Q: What is the target?

A: A CZB domain-containing protein from Rhodobacterales, or possibly just one domain of it. The binder is a 116-residue nanobody.

Q: Here is the target sequence: MDKVDLDRQIKDAVGAHGCWKLQLKEAVATGKLPWSAEQISQDDQCTFGKWLVKLRQDPEIGDSPYFRAVAQAHSRFHQAAGHIATCVEKNRRDAAAELLSSGDFQKIADRLGKAIIDWRKSLH

And the starting nanobody: QLQLVESGGGLVQAGGSLRLSCTASGSTVRMGWFRQGPGKEREFVAVIFMESGTAYYVDSVKGRFTISRDNAKNTLYLQMNSLKSEDTAVYYCAAYTKGPPFEFYWGKGTRVTVSS

In silico complex, binder last:
């Protein structure tokens, strides 16, 4: 794996996923999303997710427990965001706001960040 | 691929003002500003949702910075007033596209130096 490409993908992933709490807060406030809840729920519709799918095809990378931890945390991230988005789509904005404010989404986001850091360290 | 071009950085005295601009080569869902001070990690400054115009700010810039956009020009602005030495940083434009895939882009940055 090219370390320059890895570093770039990680920086893009952190940026792309780091503001999702604000994205969901905006969706709660407006009742609108630029993507469907189904799209948000899928962990292979973002650039990072598509990259992980490609890397999984390499057994040396895909069998790594560090890689698997990143893929799992990333999938849980999208599932949590998608659940909140579903509440917005179903006009249950109070439920979406409660899910977002509970801190559970932030914990899931933090776990993704830690998994990515641990994976990066494992490749050195 | 979306291109982001920042401008408007420079040297300014403390208490002064600057206006940053960032032009995107295409449509975006949200745009924002991050900054990286000397020896520090890149930090969030402000974001604006392009359709609604709703904006969010880090606490340290509230009341001093205003983020805005011009959808016709695909352009993001940051009006920075009452500048402090701690505002010295490279300011990066960031944008998130509609997708799929959901794509996140950084600009190359514009330098702001606030002198005492």
């Amino acid at each position: 794996m090219d370390k320059v490409d890895l570093d770039r993908q990680i920086k893009d992933a952190v940026g792309a996923h780091g503001c999702w709490k604000l994205q969901l807060k905006e969706a709660v406030a407006t009742g609108k999303l630029p993507w469907s809840a189904e799209q948000i729920s899928q962990d292979d519709q973002c650039t990072f997710g598509k990259w992980l799918v490609k890397l999984r095809q390499d057994p040396e990378i895909g069998d790594s427990p560090y890689f698997r931890a990143v893929a799992q945390a990333h999938s849980r991230f999208h599932q949590a965001a998608g659940h909140i988005a579903t509440c917005v789509e179903k006009n249950r904005r109070d439920a979406a706001a409660e899910l977002l404010s509970s801190g559970d989404f932030q914990k899931i986001a933090d776990r993704l960040g830690k998994a990515i850091i641990d994976w990066r360290k494992s490749l050195h | 691929q979306l291109q982001l071009v920042e401008s408007g950085g420079g040297l300014v005295q403390a208490g002064g003002s600057l206006r940053l601009s960032c032009t995107a080569s295409g449509s975006t869902v949200r745009m924002g500003w991050f900054r990286q001070g000397p020896g520090k990690e890149r930090e969030f400054v402000a974001v604006i949702f392009m359709e609604s115009g709703t904006a969010y700010y880090v606490d340290s810039v509230k009341g001093r910075f205003t983020i805005s956009r011009d959808n016709a020009k695909n352009t993001l602005y940051l009006q920075m007033n009452s500048l402090k030495s701690e505002d010295t940083a490279v300011y990066y434009c960031a944008a998130y596209t509609k997708g799929p895939p959901f794509e996140f882009y950084w600009g190359k940055g514009t330098r702001v130096t606030v002198s005492s």

Where do they meet?

A: On a largely helical surface that includes target Ala16, Trp20, Leu22, Gln23 and Glu26, with loops supplying Pro34, Trp35 and Cys46. Numbering runs sequentially along each chain, not by an antibody scheme. All structures and binding outcomes here are computed predictions, not measurements. Each mutant is compared with the parent sequence, the best design up to that point.

Q: Binder Arg30 hydrogen-bonds to target Gln23. What verdict would you give Arg30Ser?

A: Favourable; predicted binding goes up. Serine keeps that bond, while binder Phe34 and Tyr96 gain contact with target Cys19, and the tyrosine bonds to the backbone of target Ala16. Removing a long side chain may let its neighbours settle closer. This becomes the parent sequence.

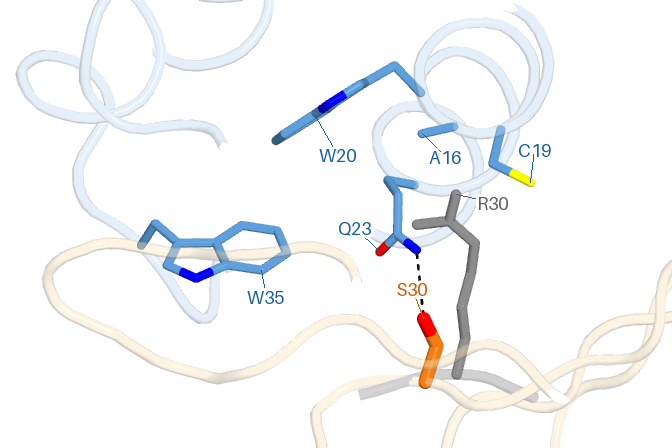
Arg30Ser with target Ala16, Cys19 and Gln23, the old side chain in gray, the new in orange and the target's residues in blue. In every panel, a dashed line is a polar contact in that particular model; the text counts only contacts that most of the models share.

Q: Binder Thr97 only grazes target Trp35. True or false: with Thr97Arg, the nanobody no longer binds as well as the parent sequence.

A: False; it is predicted to bind about as well. Arginine also just brushes the tryptophan, suggesting this side chain contributes little, although contacts elsewhere with target Cys19 and Lys50 lapse. The swap is not kept.

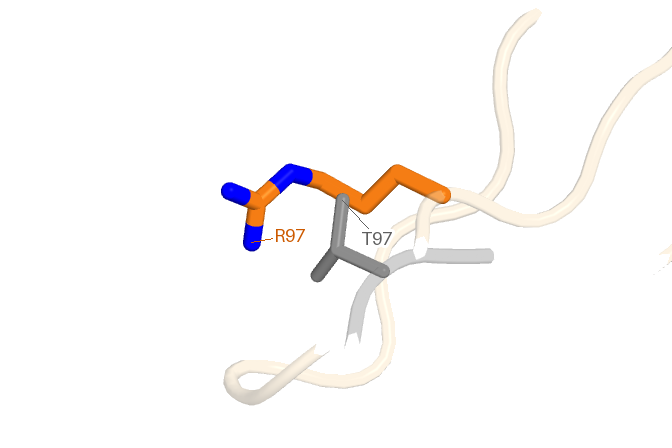
Thr97Arg, with no target residue near enough to draw.

Q: Binder Phe49 rests on target Gln23 and Glu26, and binder Tyr56 on target Leu22 and Lys25. Binder Tyr96 bonds to the target's Ala16 backbone and touches its Cys19, Trp20, Gln23 and Trp35. Is Phe49Ile + Tyr56Ile + Tyr96Phe a weaker or stronger partner?

A: Much weaker, the prediction suggests. Binder Ile49 retains only target Glu26, and binder Ile56 only target Leu22. Phenylalanine, lacking the hydroxyl, loses target Ala16 and Cys19. The isoleucines probably cover less helix than the rings did, but no single swap can be blamed.

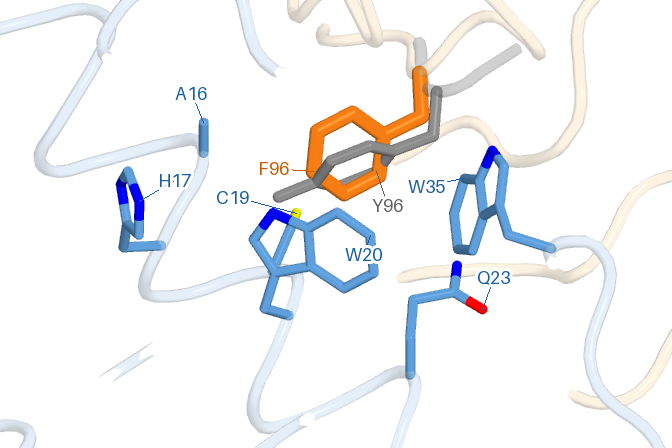
Tyr96Phe with target Ala16, Cys19, Trp20 and Trp35.

Q: Binder Ser30 bonds to target Gln23, while binder Phe49 and Tyr56 cover that same helix. Is Ser30Thr + Phe49Arg + Tyr56Leu predicted to bind more strongly?

A: No, far more weakly. No reliable bound arrangement emerges, so new contacts are unknown. Losing both rings is a plausible cause.

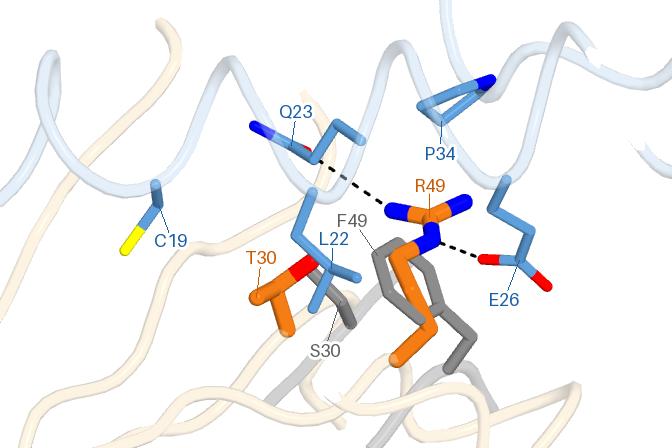
Phe49Arg and Ser30Thr with target Leu22, Gln23 and Glu26.

Q: Take binder Phe49 alone, lying against target Gln23 and Glu26. Rate Phe49Asn: helps, hurts, or neutral?

A: Hurts badly, in the prediction, and the nanobody cannot be placed with confidence. Even polar target residues offer carbon stretches for a ring to lie on, and small, polar asparagine probably cannot cover them.

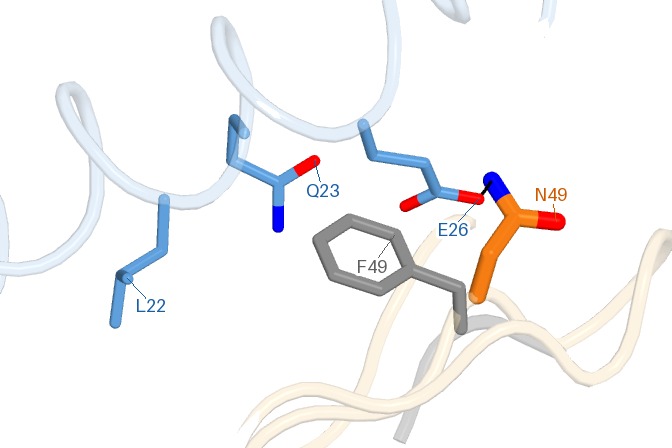
Phe49Asn with target Leu22, Gln23 and Glu26.

Q: Binder Pro101 leans on target Lys50. What is your verdict on Pro101Arg?

A: Neutral; predicted binding is flat. Arginine brings a positive charge near that lysine, and a backbone bond to target Gln45 disappears. However, binder Glu103 gains a salt bridge to the lysine, and hydrogen bonds form to target Gln39 and Asp12. Gains and losses may cancel, and the parent sequence stays.

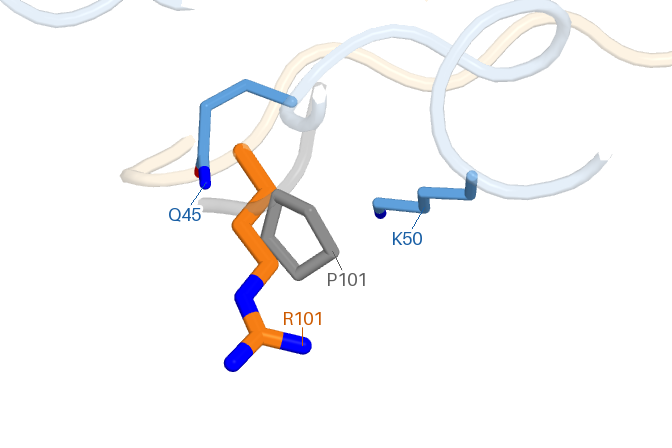
Pro101Arg with target Gln45 and Lys50.

Q: Binder Ser30 and Ser52 bond to target Gln23 and Glu26 respectively, and binder Tyr56 covers target Leu22 and Lys25. True or false: Ser30Tyr + Ser52Arg + Tyr56Met binds less well.

A: True, far less well by prediction, with no dependable complex to inspect. Bulky replacements for two small serines could crowd the helix, though the lost tyrosine may also matter.

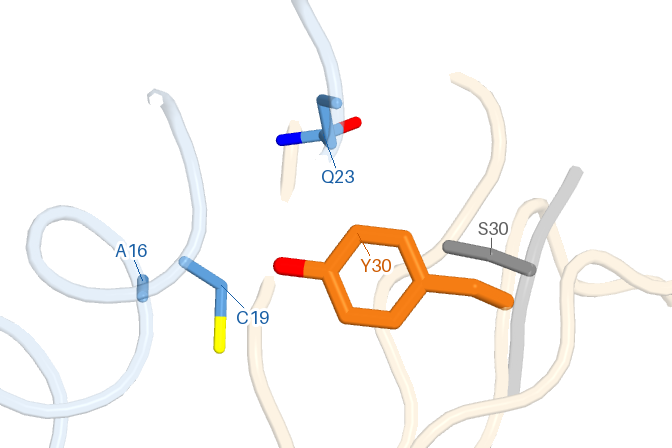
Ser30Tyr with target Ala16, Cys19 and Gln23.

Q: Back to binder Phe49, on target Gln23 and Glu26. Does Phe49Gln make a weaker or stronger partner?

A: A much weaker one, as modelled, and its position on the target is uncertain. Glutamine is longer than asparagine, so extra reach apparently does not make an amide a substitute for the ring.

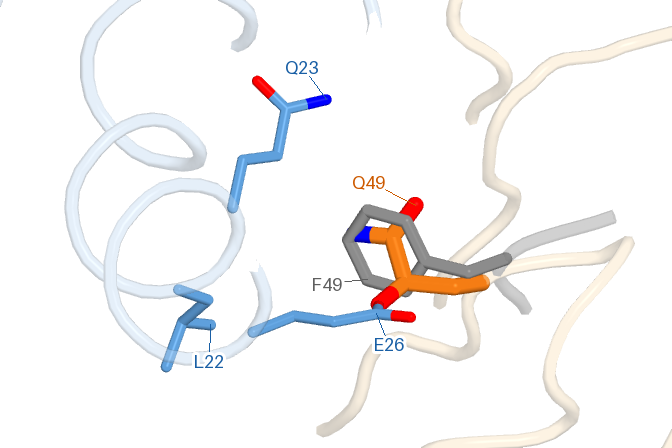
Phe49Gln with target Leu22, Gln23 and Glu26.

Q: Binder Val29 sits against target Pro34 and Trp35, binder Thr54 skims target Glu26, and binder Tyr96 spans target Ala16, Trp20 and their neighbours. Is Val29Asp + Thr54Lys + Tyr96Ser predicted to bind more strongly?

A: No, more weakly. All three new side chains hardly reach the target, and binder Pro101 and Phe102 also lose contacts. Reduced nonpolar packing around target Trp35 may explain it, though the swaps cannot be separated.

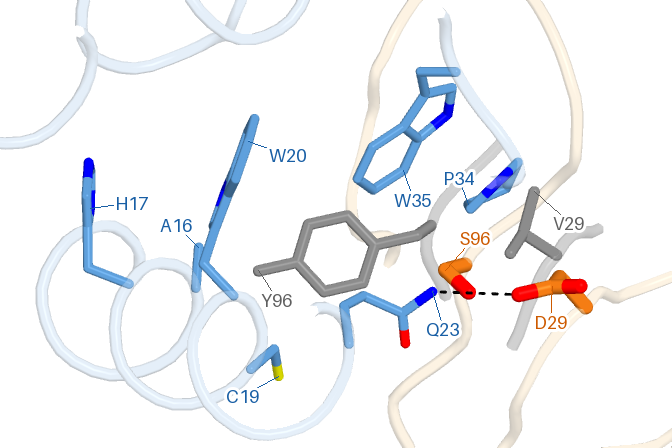
Tyr96Ser and Val29Asp with target Trp20, Gln23, Pro34 and Trp35.

Q: Binder Ser30 meets target Gln23, binder Tyr56 target Leu22 and Lys25, and binder Pro101 target Lys50. How do you rate Ser30Ile + Tyr56His + Pro101Leu?

A: It hurts predicted binding greatly. Without a trustworthy complex, contacts cannot say which swap is responsible.

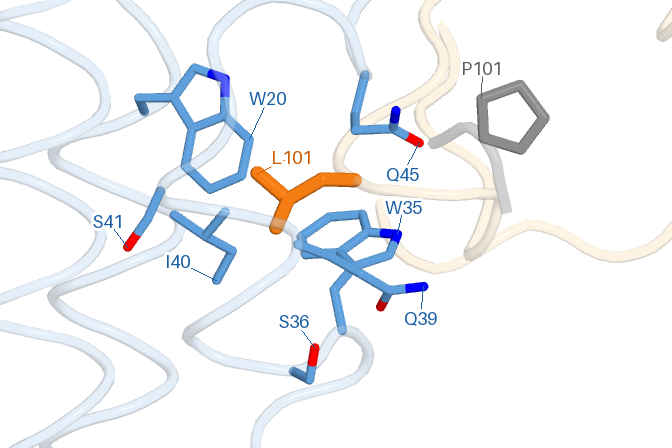
Pro101Leu, laid onto the parent's pose, with target Trp20, Trp35, Ile40 and Gln45.

Q: Binder Val29 contacts target Pro34 and Trp35, which binder Lys98 only brushes, and binder Pro101 touches target Lys50. What verdict would you give Val29Ile + Lys98Pro + Pro101Leu?

A: Favourable; computed binding goes up. Isoleucine keeps valine's contacts and the new proline stays peripheral. Leucine lies against target Trp20, Trp35, Ile40 and Gln45. Binder Phe102 shifts onto target His17 and Phe77, and the backbone of binder Gly99 bonds to target Trp35. The loop seems to fill this largely hydrophobic patch better. All three swaps enter the parent sequence.

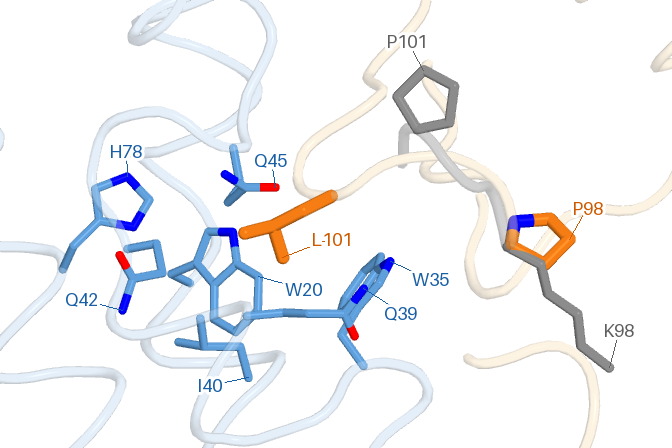
Pro101Leu and Lys98Pro, the old binder laid onto the new pose, with target Trp20, Trp35 and Ile40.

Q: Binder Ser30 and Phe49 both meet target Gln23, the ring also covering target Glu26, while binder Pro98 skims target Trp35. True or false: Ser30Ile + Phe49Ser + Pro98Leu falls short of the parent sequence.

A: True; it is expected to bind far less well. No convincing complex emerges, which fits the other losses of that ring, although the accompanying swaps may contribute.

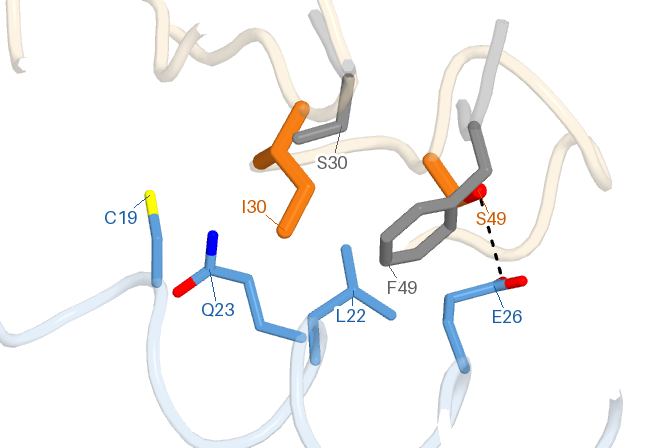
Ser30Ile and Phe49Ser with target Cys19, Leu22, Gln23 and Glu26.

Q: Binder Phe102 nestles among target His17, Trp20, Cys46, Phe77 and His78, and binder Ser52 and Tyr56 hold the helix at target Glu26, Leu22 and Lys25. Is Ser52Tyr + Tyr56Trp + Phe102Asp weaker or stronger?

A: Far weaker, by prediction, with no settled placement. Burying a charge in an aromatic pocket is probably costly, but the two enlarged side chains could also interfere.

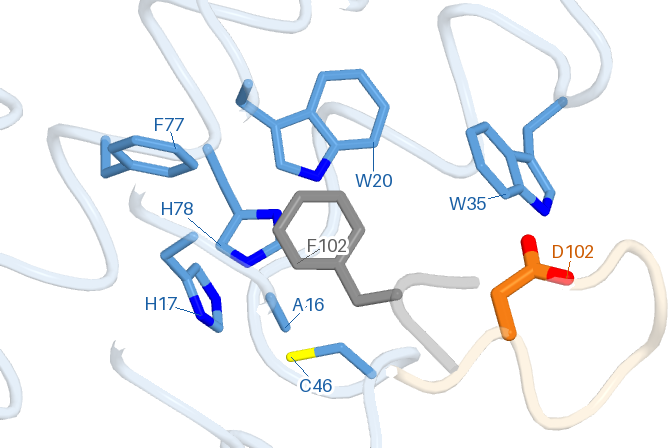
Phe102Asp, laid onto the parent's pose, with target His17, Trp20, Phe77 and His78.

Q: Binder Leu101 touches target Trp20, Trp35, Ile40 and Gln45. Is the reversal Leu101Pro predicted to bind more strongly?

A: No, more weakly. Proline returns to target Lys50, binder Phe102 leaves target His17 and Phe77, and binder Gly99 loses its backbone bond. In this sequence, leucine appears to hold the loop in the hydrophobic patch, and it is retained.

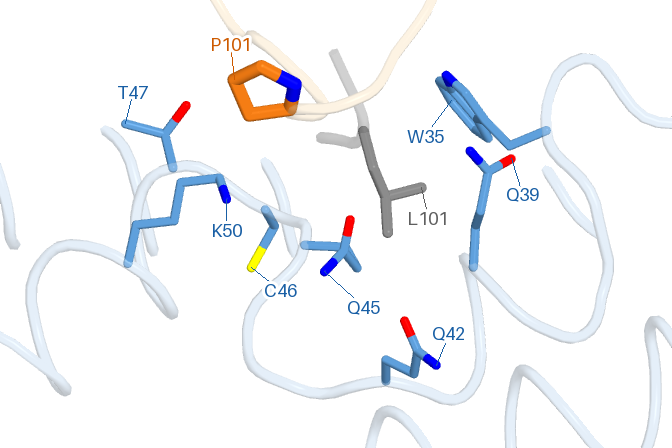
Leu101Pro with target Trp35, Gln45 and Lys50.

Q: Binder Tyr96 contacts target Ala16, Cys19 and Gln23, binder Leu101 fills that patch, and binder Glu103 bonds to target Thr47. Rate Tyr96Asp + Leu101Pro + Glu103Asp: helps, hurts, or neutral?

A: Helps, by a large predicted margin. Binder Asp96 bonds to target Gln23, as binder Ser30 lets go, and touches target Trp35. Binder Asp103 lies against target Cys46 and bonds to both the backbone and side chain of target Thr47. Proline now sits on target Trp20, Trp35, Gln39 and Ile40. Farther off, binder Gln36 bonds to target Lys11, and binder Arg42 forms a salt bridge with target Asp12.

Since proline alone was unfavourable, one or both short aspartates probably let the loop seat differently. This mutant becomes the parent sequence.

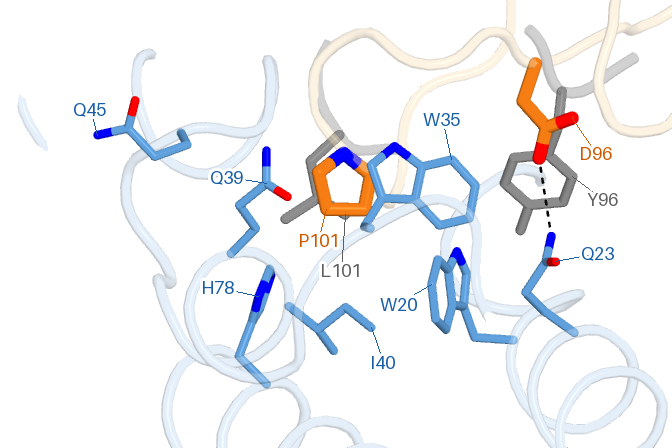
Leu101Pro and Tyr96Asp with target Trp20, Gln23, Trp35 and Ile40.

Q: Binder Phe49 now covers target Leu22, Gln23 and Glu26. Your verdict on Phe49Tyr?

A: Neutral; modelled binding is about level. Tyrosine bonds to the backbone of target Gln23 but leaves target Leu22, and binder Asp96 loses its hydrogen bond. Keeping the ring probably preserves the important packing. The swap is not carried forward.

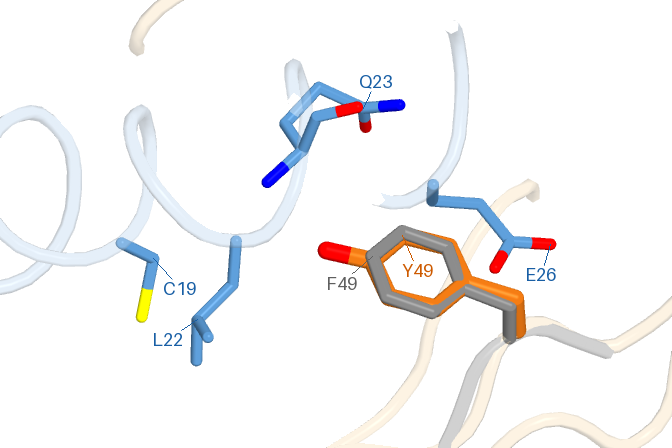
Phe49Tyr with target Leu22, Gln23 and Glu26.

Q: Binder Tyr56 rests on target Leu22 and Lys25, and binder Gly99 and Asp103 bond to target Trp35 and Thr47 respectively. True or false: Tyr56Ile + Gly99Ile + Asp103Phe binds less well.

A: True; predicted binding drops sharply, leaving no credible complex. Losing glycine's flexibility, aspartate's hydrogen bonds or tyrosine's broad face could each contribute.

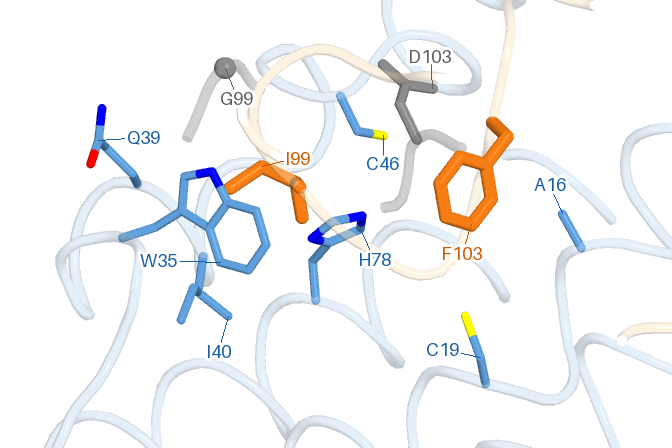
Asp103Phe and Gly99Ile with target Trp35, Gln39 and Cys46.

Q: Binder Ile29 lies against target Pro34 and Trp35. Is the Ile29Leu mutant a weaker or stronger partner?

A: Apparently neither, in the prediction. Leucine touches the same pair, suggesting either nonpolar shape serves. Isoleucine stays.

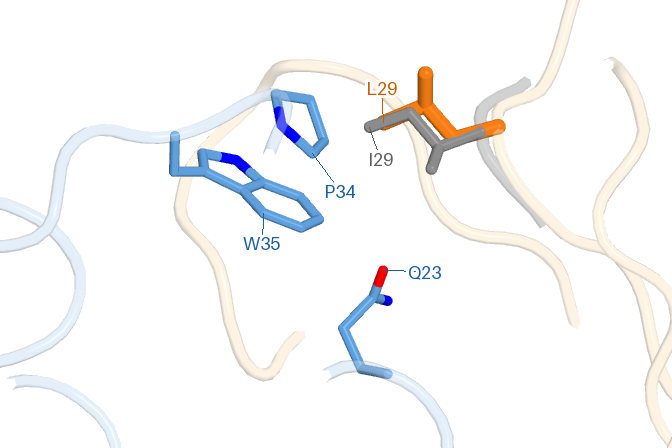
Ile29Leu with target Gln23, Pro34 and Trp35.

Q: Which design ranks highest overall?

A: The one carrying Val29Ile + Arg30Ser + Tyr96Asp + Lys98Pro + Glu103Asp. It is predicted to bind far better than the start, with a confidently modelled interface.

Its sequence is: QLQLVESGGGLVQAGGSLRLSCTASGSTISMGWFRQGPGKEREFVAVIFMESGTAYYVDSVKGRFTISRDNAKNTLYLQMNSLKSEDTAVYYCAADTPGPPFDFYWGKGTRVTVSS

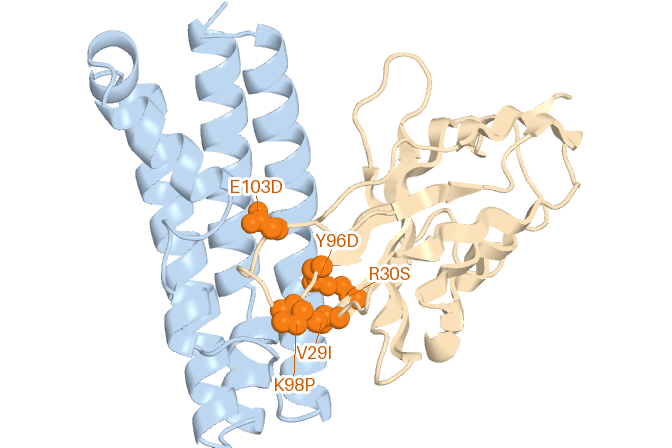
The whole final complex, target pale blue and binder pale orange, with side chains that differ from the start as orange spheres.

Q: What does this target want from a binder?

A: The predictions most clearly favour an aromatic ring, phenylalanine or tyrosine, at binder position 49, over target Gln23 and Glu26. They prefer serine to arginine at binder position 30, and accept isoleucine or leucine at 29. Binder Ser52 and Tyr56 on the helix, Gly99 beside the target's Trp35, and the binder's pocket-filling Phe102 look worth keeping, though these were changed only in combinations.

They also favour binder Asp96, Pro101 and Asp103 as a set: short hydrogen-bond acceptors for target Gln23 and Thr47, with a nonpolar residue against the target's tryptophans. Without those aspartates, leucine fares better at binder position 101. The predictions argue against polar, nonaromatic replacements for binder Phe49 and, less certainly, against bulk at binder positions 30 and 52 or a charge in the aromatic pocket.